Antibody substitutions against a Bacillales sporulation protein

The target was a sporulation protein from Bacillales, possibly a single domain of it. Its site was a largely helical surface that ran out into the last residues of the chain. The binder was an antibody Fv, with each chain numbered sequentially. All structures and effects on binding were computed, and none was measured.

Target sequence: MDRTLGYLREILSNYTDQYPAAQKIYLKIKDGQLRSEEELINELTGKEASFLNHILPQEIKHAKEASDTERVTQLSEVYELILM

Starting heavy and light chains: VH: EVQLQESGPSLVKPSQTLSLTCSVTGDSITPESWSWIRKFPGNKLEYMGYIFLNGDTYYHPSLKSRISITRDTSKNQYYLQLNSVTTEDTATYYCARGALLYWGQGTSVTVSS VL: DIVLTQSPATLSVTPGDSVSLSCRASQSENIFMHWYQQKSHESPRLLIKYDDILESGIPSRFSGSGSGTDFTLSINSVETEDFGMYFCQQRSPFYATFGGGTKLEIK

Computed backbone of the complex, before any changes:
Amino acid sequence: MDRTLGYLREILSNYTDQYPAAQKIYLKIKDGQLRSEEELINELTGKEASFLNHILPQEIKHAKEASDTERVTQLSEVYELILM
Amino acid sequence: EVQLQESGPSLVKPSQTLSLTCSVTGDSITPESWSWIRKFPGNKLEYMGYIFLNGDTYYHPSLKSRISITRDTSKNQYYLQLNSVTTEDTATYYCARGALLYWGQGTSVTVSS
Amino acid sequence: DIVLTQSPATLSVTPGDSVSLSCRASQSENIFMHWYQQKSHESPRLLIKYDDILESGIPSRFSGSGSGTDFTLSINSVETEDFGMYFCQQRSPFYATFGGGTKLEIK
């Protein structure tokens, strides 16, 4: 599994019980059929992208507070692809 | 390395349409979002809008009635069209790559009769 | 919309001085502050991303700090190559906004 997708799947697992969008994105990642975050982004619906836009800022800020620089890097890579 | 170059007319008459092209070249051109930004005389920057990876567009509310951002991915070109220009649209126009805005070189456009 | 207010509008300094440039956001939720430098006749260049992360290739005399609504770009020991315009920029969903800029000039 791509390292970036691994970090993304980990944070999504905290949301899958309450948010259908999180579950759908989680399932797209889980089989390892995607080779990159770019392939994931091409398969996201607008609602799924909007969901990631809502949660990623807080997850990145939490990683910064924990001094987890690798997690900051990997989650920021996803955020930069979906944000605009 | 990715290179960005804006091109188009340097002089446009009021009421006409301004059309600019952003040409993208380089070894690793990946799908990304692309923005247009302009810098007015006096150094004020305005984010005009962007085209997202999936082709959706988003525009500054003050420009929404007059702006169109499009692309031709087979040519790695991104386009700005601004209709019904006035002298207040005189600015340097930039295209920029990605969410963190890696800027092109800019092209000066004057709107004058 | 989020309004970014930069101050001062102009800052005149002698090379070697240490300076701080301010950017205040009208709202604090879910924003990151990015900082750009634009020298005369050049395009804007990213300096600091995500509030306080130095962009690759930018001298370590530049640093960012702040959270919530108050953000600062600091330059430790200004060099003559540093004068120009400095802009803060934030992202909200679907578009970005810029501050009005601070002009850093040599006294």

At the start, the light chain lay against the target's Pro57, Ile60, Lys61, Lys64, Ser76 and Tyr79, the heavy chain reached Ile41 and Ile82, and both met Glu80 and the terminal Met84. Each mutant was made from the best design so far and compared with it.

1. We began with heavy-chain Tyr50 to Thr, in CDR-H2. The tyrosine packed on target Met84 and hydrogen-bonded to its backbone. The mutant was predicted to bind more tightly, and we kept it. Threonine made no lasting target contact, but heavy-chain Phe52 gained packing on target Leu83, so a smaller neighbor may have let it settle.

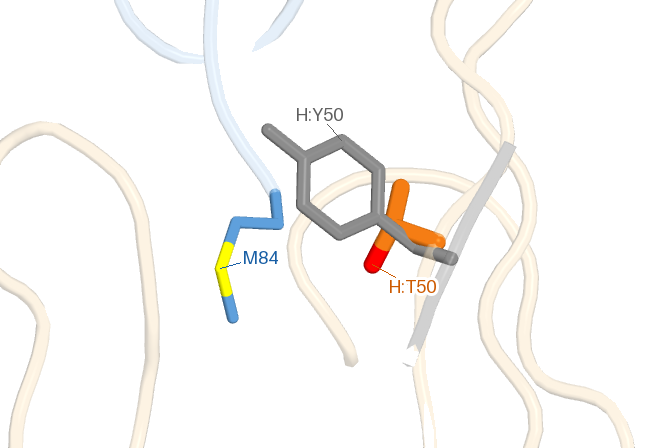
Heavy-chain Tyr50 to Thr near target Met84, with the old side chain gray, the new one orange and the target blue. In every panel, a dashed line is a polar contact in that particular model; a bond that most other predictions lack is treated as absent in the text.

2. Next came heavy-chain Thr50 to Val, replacing a residue with no steady target contact. Modelled binding moved downward. Valine made none either, while light-chain Asn30 traded target Pro57 for His54. The two side chains are similar in size, so threonine's hydroxyl may have mattered within the antibody.

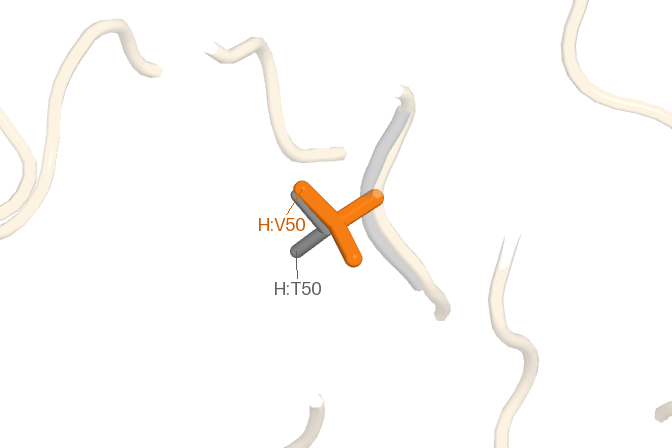
Heavy-chain Thr50 to Val, with the old binder laid onto the new pose and no target residue close enough to draw.

3. In CDR-L1, we tried light-chain Phe32 to Pro. The ring packed against target Pro57, Ile60, Lys61 and Tyr79. Predicted binding was impaired, and the complex could not be placed with confidence. Proline probably could not cover that greasy patch, and may also have distorted the loop.

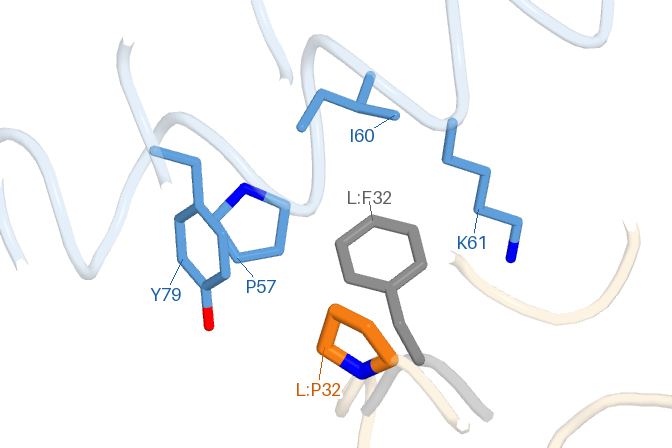
Light-chain Phe32 to Pro, with target Pro57, Ile60, Lys61 and Tyr79.

4. Nearby, light-chain Asn30 to Glu replaced a residue resting on target Pro57. This seemed strongly unfavorable to computed binding. No reliable pose emerged, so we could only guess that a longer, charged side chain sat poorly against the proline.

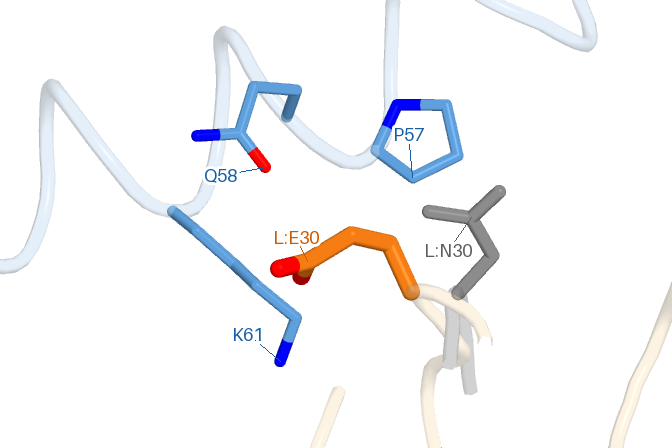
Light-chain Asn30 to Glu, with target Pro57, Gln58 and Lys61.

5. In CDR-L2, we made light-chain Tyr50 to Trp. The tyrosine packed on target Ser76, Tyr79 and Glu80 and hydrogen-bonded to Glu80, while its backbone bonded to Lys64. The mutant was predicted to bind far more loosely, and its placement was uncertain. Tryptophan is bulkier and lacks the hydroxyl, and either difference could have spoiled a close fit.

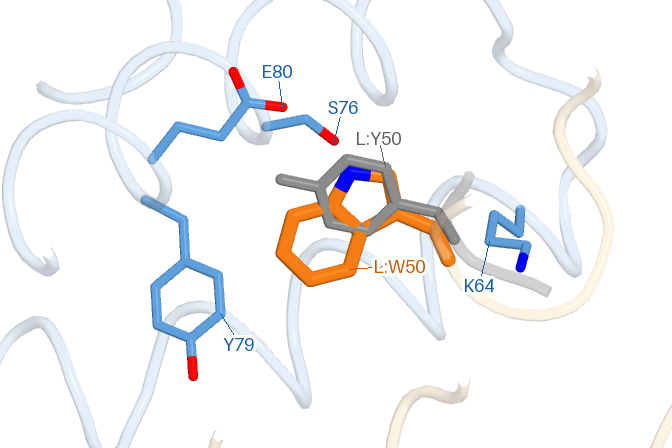
Light-chain Tyr50 to Trp, with target Lys64, Ser76, Tyr79 and Glu80.

6. We then made light-chain Phe94 to Asn, in CDR-L3. By then, the ring only grazed target Ser50, Asn53 and Leu83. Per the model, binding moved upward, and we carried the substitution forward. Asparagine had no steady target contact here, so the contacts did not explain the gain. Perhaps a polar residue suited a partly exposed spot.

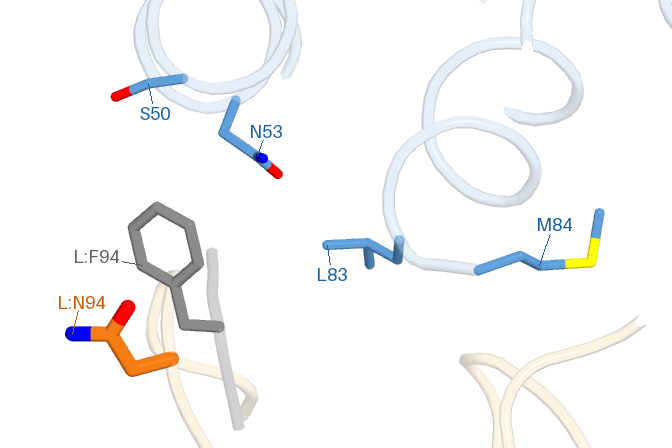
Light-chain Phe94 to Asn, with target Ser50, Asn53, Leu83 and Met84.

7. In CDR-H3, heavy-chain Leu100 to Lys replaced a side chain packed against target Glu80. Predicted binding was badly impaired. Lysine still packed there but formed no salt bridge. The pose shifted, and heavy-chain Glu32 and Ser33 lost their hold on the target's tail. Leucine's compact, nonpolar shape probably fitted better.

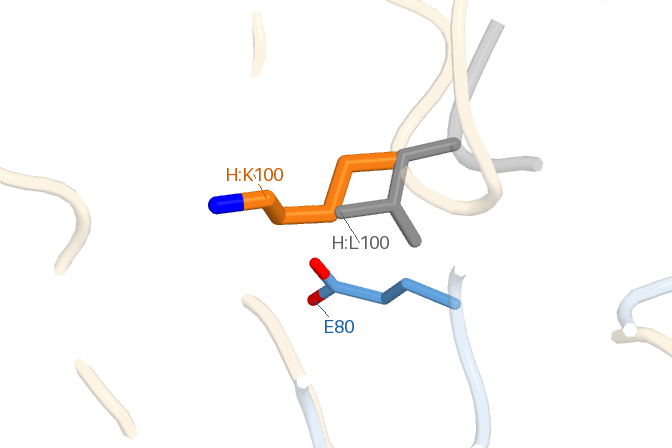
Heavy-chain Leu100 to Lys, with target Glu80.

8. Back in CDR-L3, we tried light-chain Ala96 to Phe. The alanine made no consistent contact with the target. The substitution appeared highly favorable to modelled binding, and this mutant became the best design so far. The ring packed on target Leu83, and light-chain Arg91 gained packing on Tyr79 and hydrogen bonds to Asn53 and the Tyr79 backbone. Heavy-chain Glu32 and Ser33 released the tail, but filling a gap beside Leu83 apparently outweighed that.

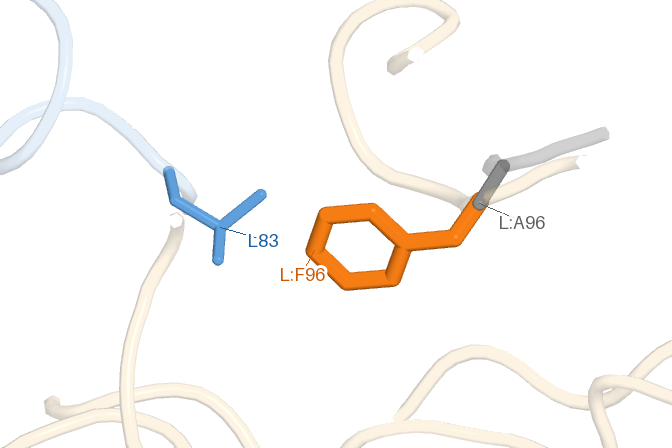
Light-chain Ala96 to Phe, with target Leu83.

9. With Phe96 in place, we made light-chain Asn94 to Phe, a reversion. The asparagine now hydrogen-bonded to the backbone of target Met84. The mutant was predicted to bind more loosely. Phenylalanine found no stable contact, and light-chain Pro93 came off target Asn53, suggesting that the small polar residue helped seat this loop.

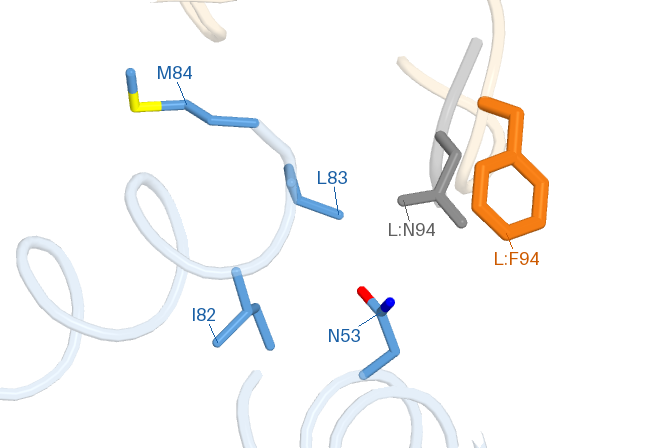
Light-chain Asn94 to Phe, with target Asn53, Ile82, Leu83 and Met84.

10. Heavy-chain Thr50 to Arg revisited a residue that still had no steady target contact. Computed binding moved sharply downward. Arginine gained no contact and the pose shifted, costing packing on target Tyr79, Leu83 and Met84. Together with tyrosine and valine, this suggested that the position needed to be both small and polar.

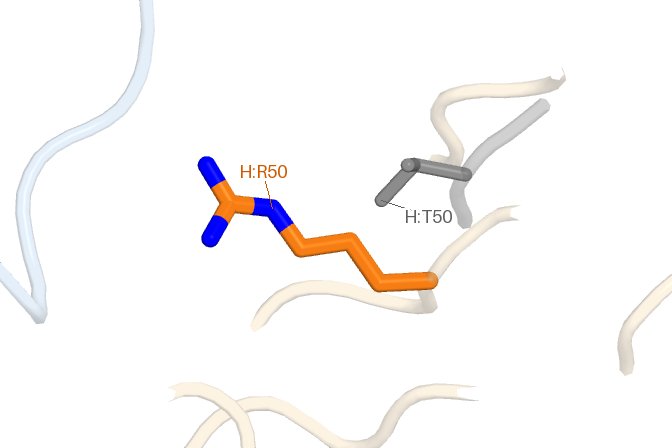
Heavy-chain Thr50 to Arg, with no target residue close enough to draw.

11. We next made heavy-chain Leu100 to Arg, where leucine still rested on target Glu80. Binding was predicted to be severely impaired. Yet arginine kept the packing and added a salt bridge to Glu80. As with lysine, accommodating a long, charged side chain probably cost more than it returned.

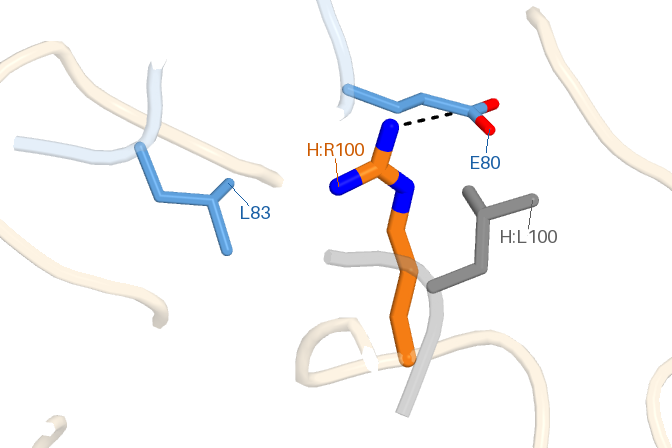
Heavy-chain Leu100 to Arg, with target Glu80 and Leu83.

12. Light-chain Phe96 to Lys replaced the ring packed on target Leu83. This seemed very unfavorable to predicted binding. Lysine only brushed Leu83, while light-chain Pro93 and Asn94 lost their contacts with target Asn53 and Met84. Like alanine, it presumably failed to supply a broad hydrophobic surface.

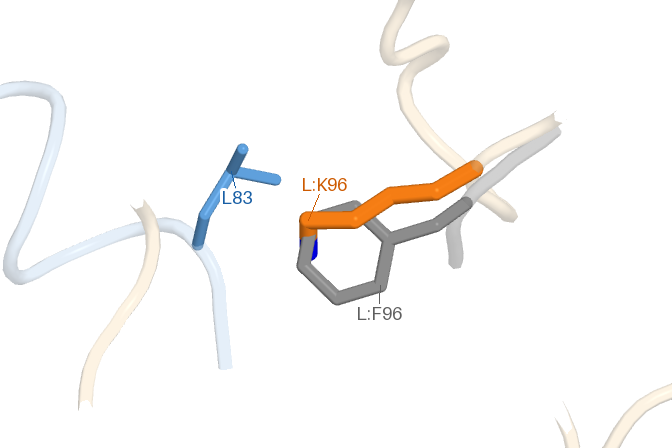
Light-chain Phe96 to Lys, with target Leu83.

13. Light-chain Asp52 to Glu lengthened a CDR-L2 residue that formed a salt bridge with target Lys64. The mutant was expected to bind much more loosely. Glutamate kept the bridge and added packing, and light-chain Asp51 also paired with Lys64. These contacts did not account for the loss, although the extra length may have strained the fit.

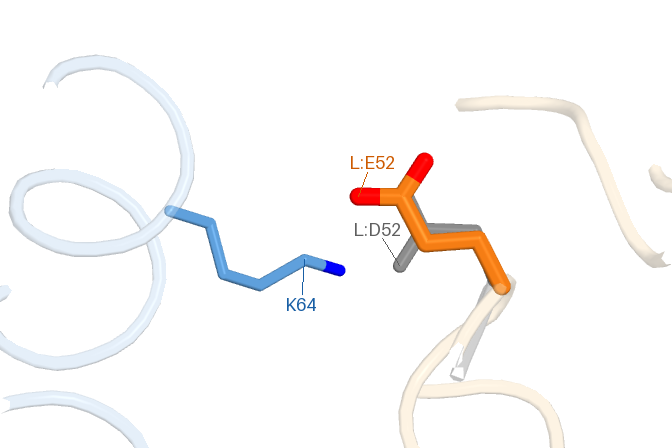
Light-chain Asp52 to Glu, with target Lys64.

14. In CDR-H3, we made heavy-chain Gly98 to Thr. The glycine lay just within reach of target Leu83. In the model, binding moved downward. Threonine packed on Leu83 and the backbone of heavy-chain Leu100 bonded to target Glu80, but light-chain Asn94 lost its bond to Met84. The added bulk may have nudged the target's tail aside.

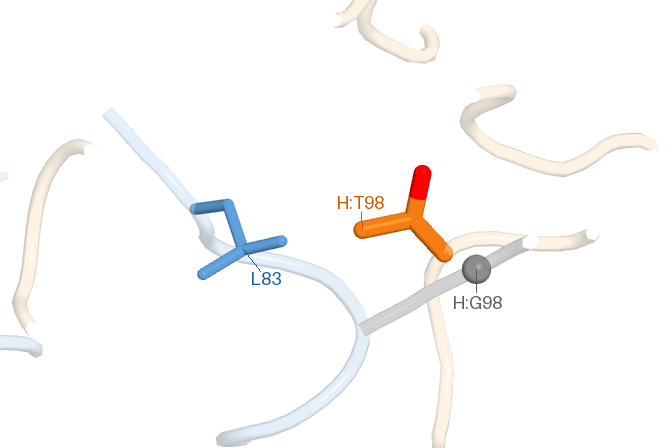
Heavy-chain Gly98 to Thr, with target Leu83.

15. Light-chain Asn94 to Lys replaced the residue bonded to the backbone of target Met84. Modelled binding was greatly impaired. Lysine made no steady contact, although light-chain Arg91 gained a hydrogen bond to target Tyr79. Polarity alone was apparently insufficient, and asparagine's short, neutral side chain probably mattered.

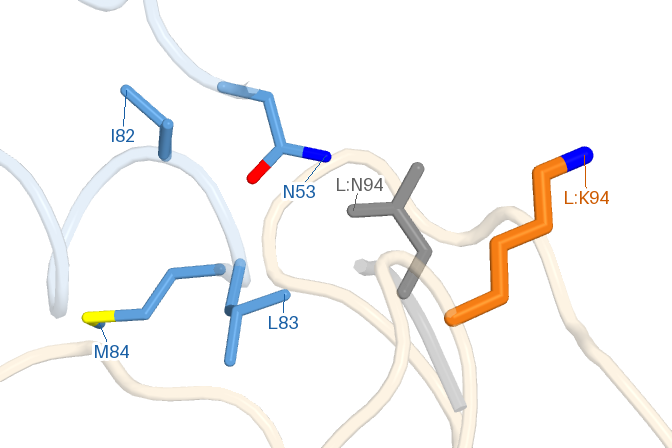
Light-chain Asn94 to Lys, with target Asn53, Ile82, Leu83 and Met84.

16. We also tried light-chain Arg91 to Ile. The arginine hydrogen-bonded to target Asn53 and the Tyr79 backbone, and packed on Tyr79 and Leu83. The substitution appeared strongly unfavorable to computed binding. Isoleucine retained only the Leu83 packing, and light-chain Pro93, light-chain Asn94 and heavy-chain Phe52 all lost contacts. Arginine's reach and polar tip probably held this region together.

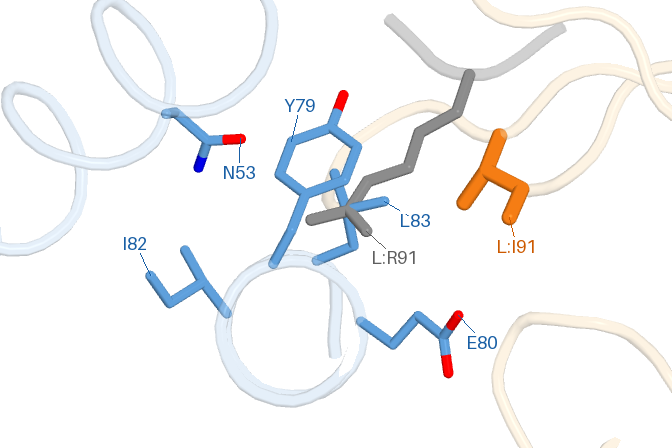
Light-chain Arg91 to Ile, with target Asn53, Tyr79, Glu80, Ile82 and Leu83.

The best design overall was mutant 8, which combined heavy-chain Tyr50 to Thr with light-chain Phe94 to Asn and Ala96 to Phe. It was predicted to bind far better than the start, with a confidently modelled interface.

Final heavy and light chains: VH: EVQLQESGPSLVKPSQTLSLTCSVTGDSITPESWSWIRKFPGNKLEYMGTIFLNGDTYYHPSLKSRISITRDTSKNQYYLQLNSVTTEDTATYYCARGALLYWGQGTSVTVSS VL: DIVLTQSPATLSVTPGDSVSLSCRASQSENIFMHWYQQKSHESPRLLIKYDDILESGIPSRFSGSGSGTDFTLSINSVETEDFGMYFCQQRSPNYFTFGGGTKLEIK

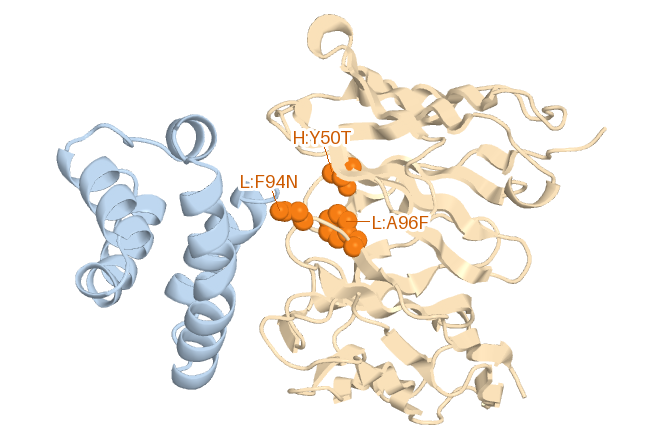
The final complex, with the target pale blue, the binder pale orange and the side chains that differ from the start as orange spheres.

So what did this target want? Along its helical face, the predictions favored light-chain Phe32 over the patch around target Pro57 and Ile60, with neutral Asn30 beside it. They favored light-chain Tyr50 against target Tyr79 and Glu80, and the short acid of light-chain Asp52 opposite target Lys64.

Toward the target's tail, they favored an aromatic ring at light-chain 96 against Leu83, arginine at light-chain 91 reaching Asn53 and Tyr79, and asparagine at light-chain 94 by the Met84 backbone. On the heavy chain, they preferred a small polar residue at 50, glycine at 98 and nonpolar leucine at 100.

They argued against long positive side chains at heavy-chain 50 and 100 or light-chain 94 and 96, and against enlarging light-chain Tyr50 or Asp52. An added contact, even a salt bridge, was no guarantee of better predicted binding.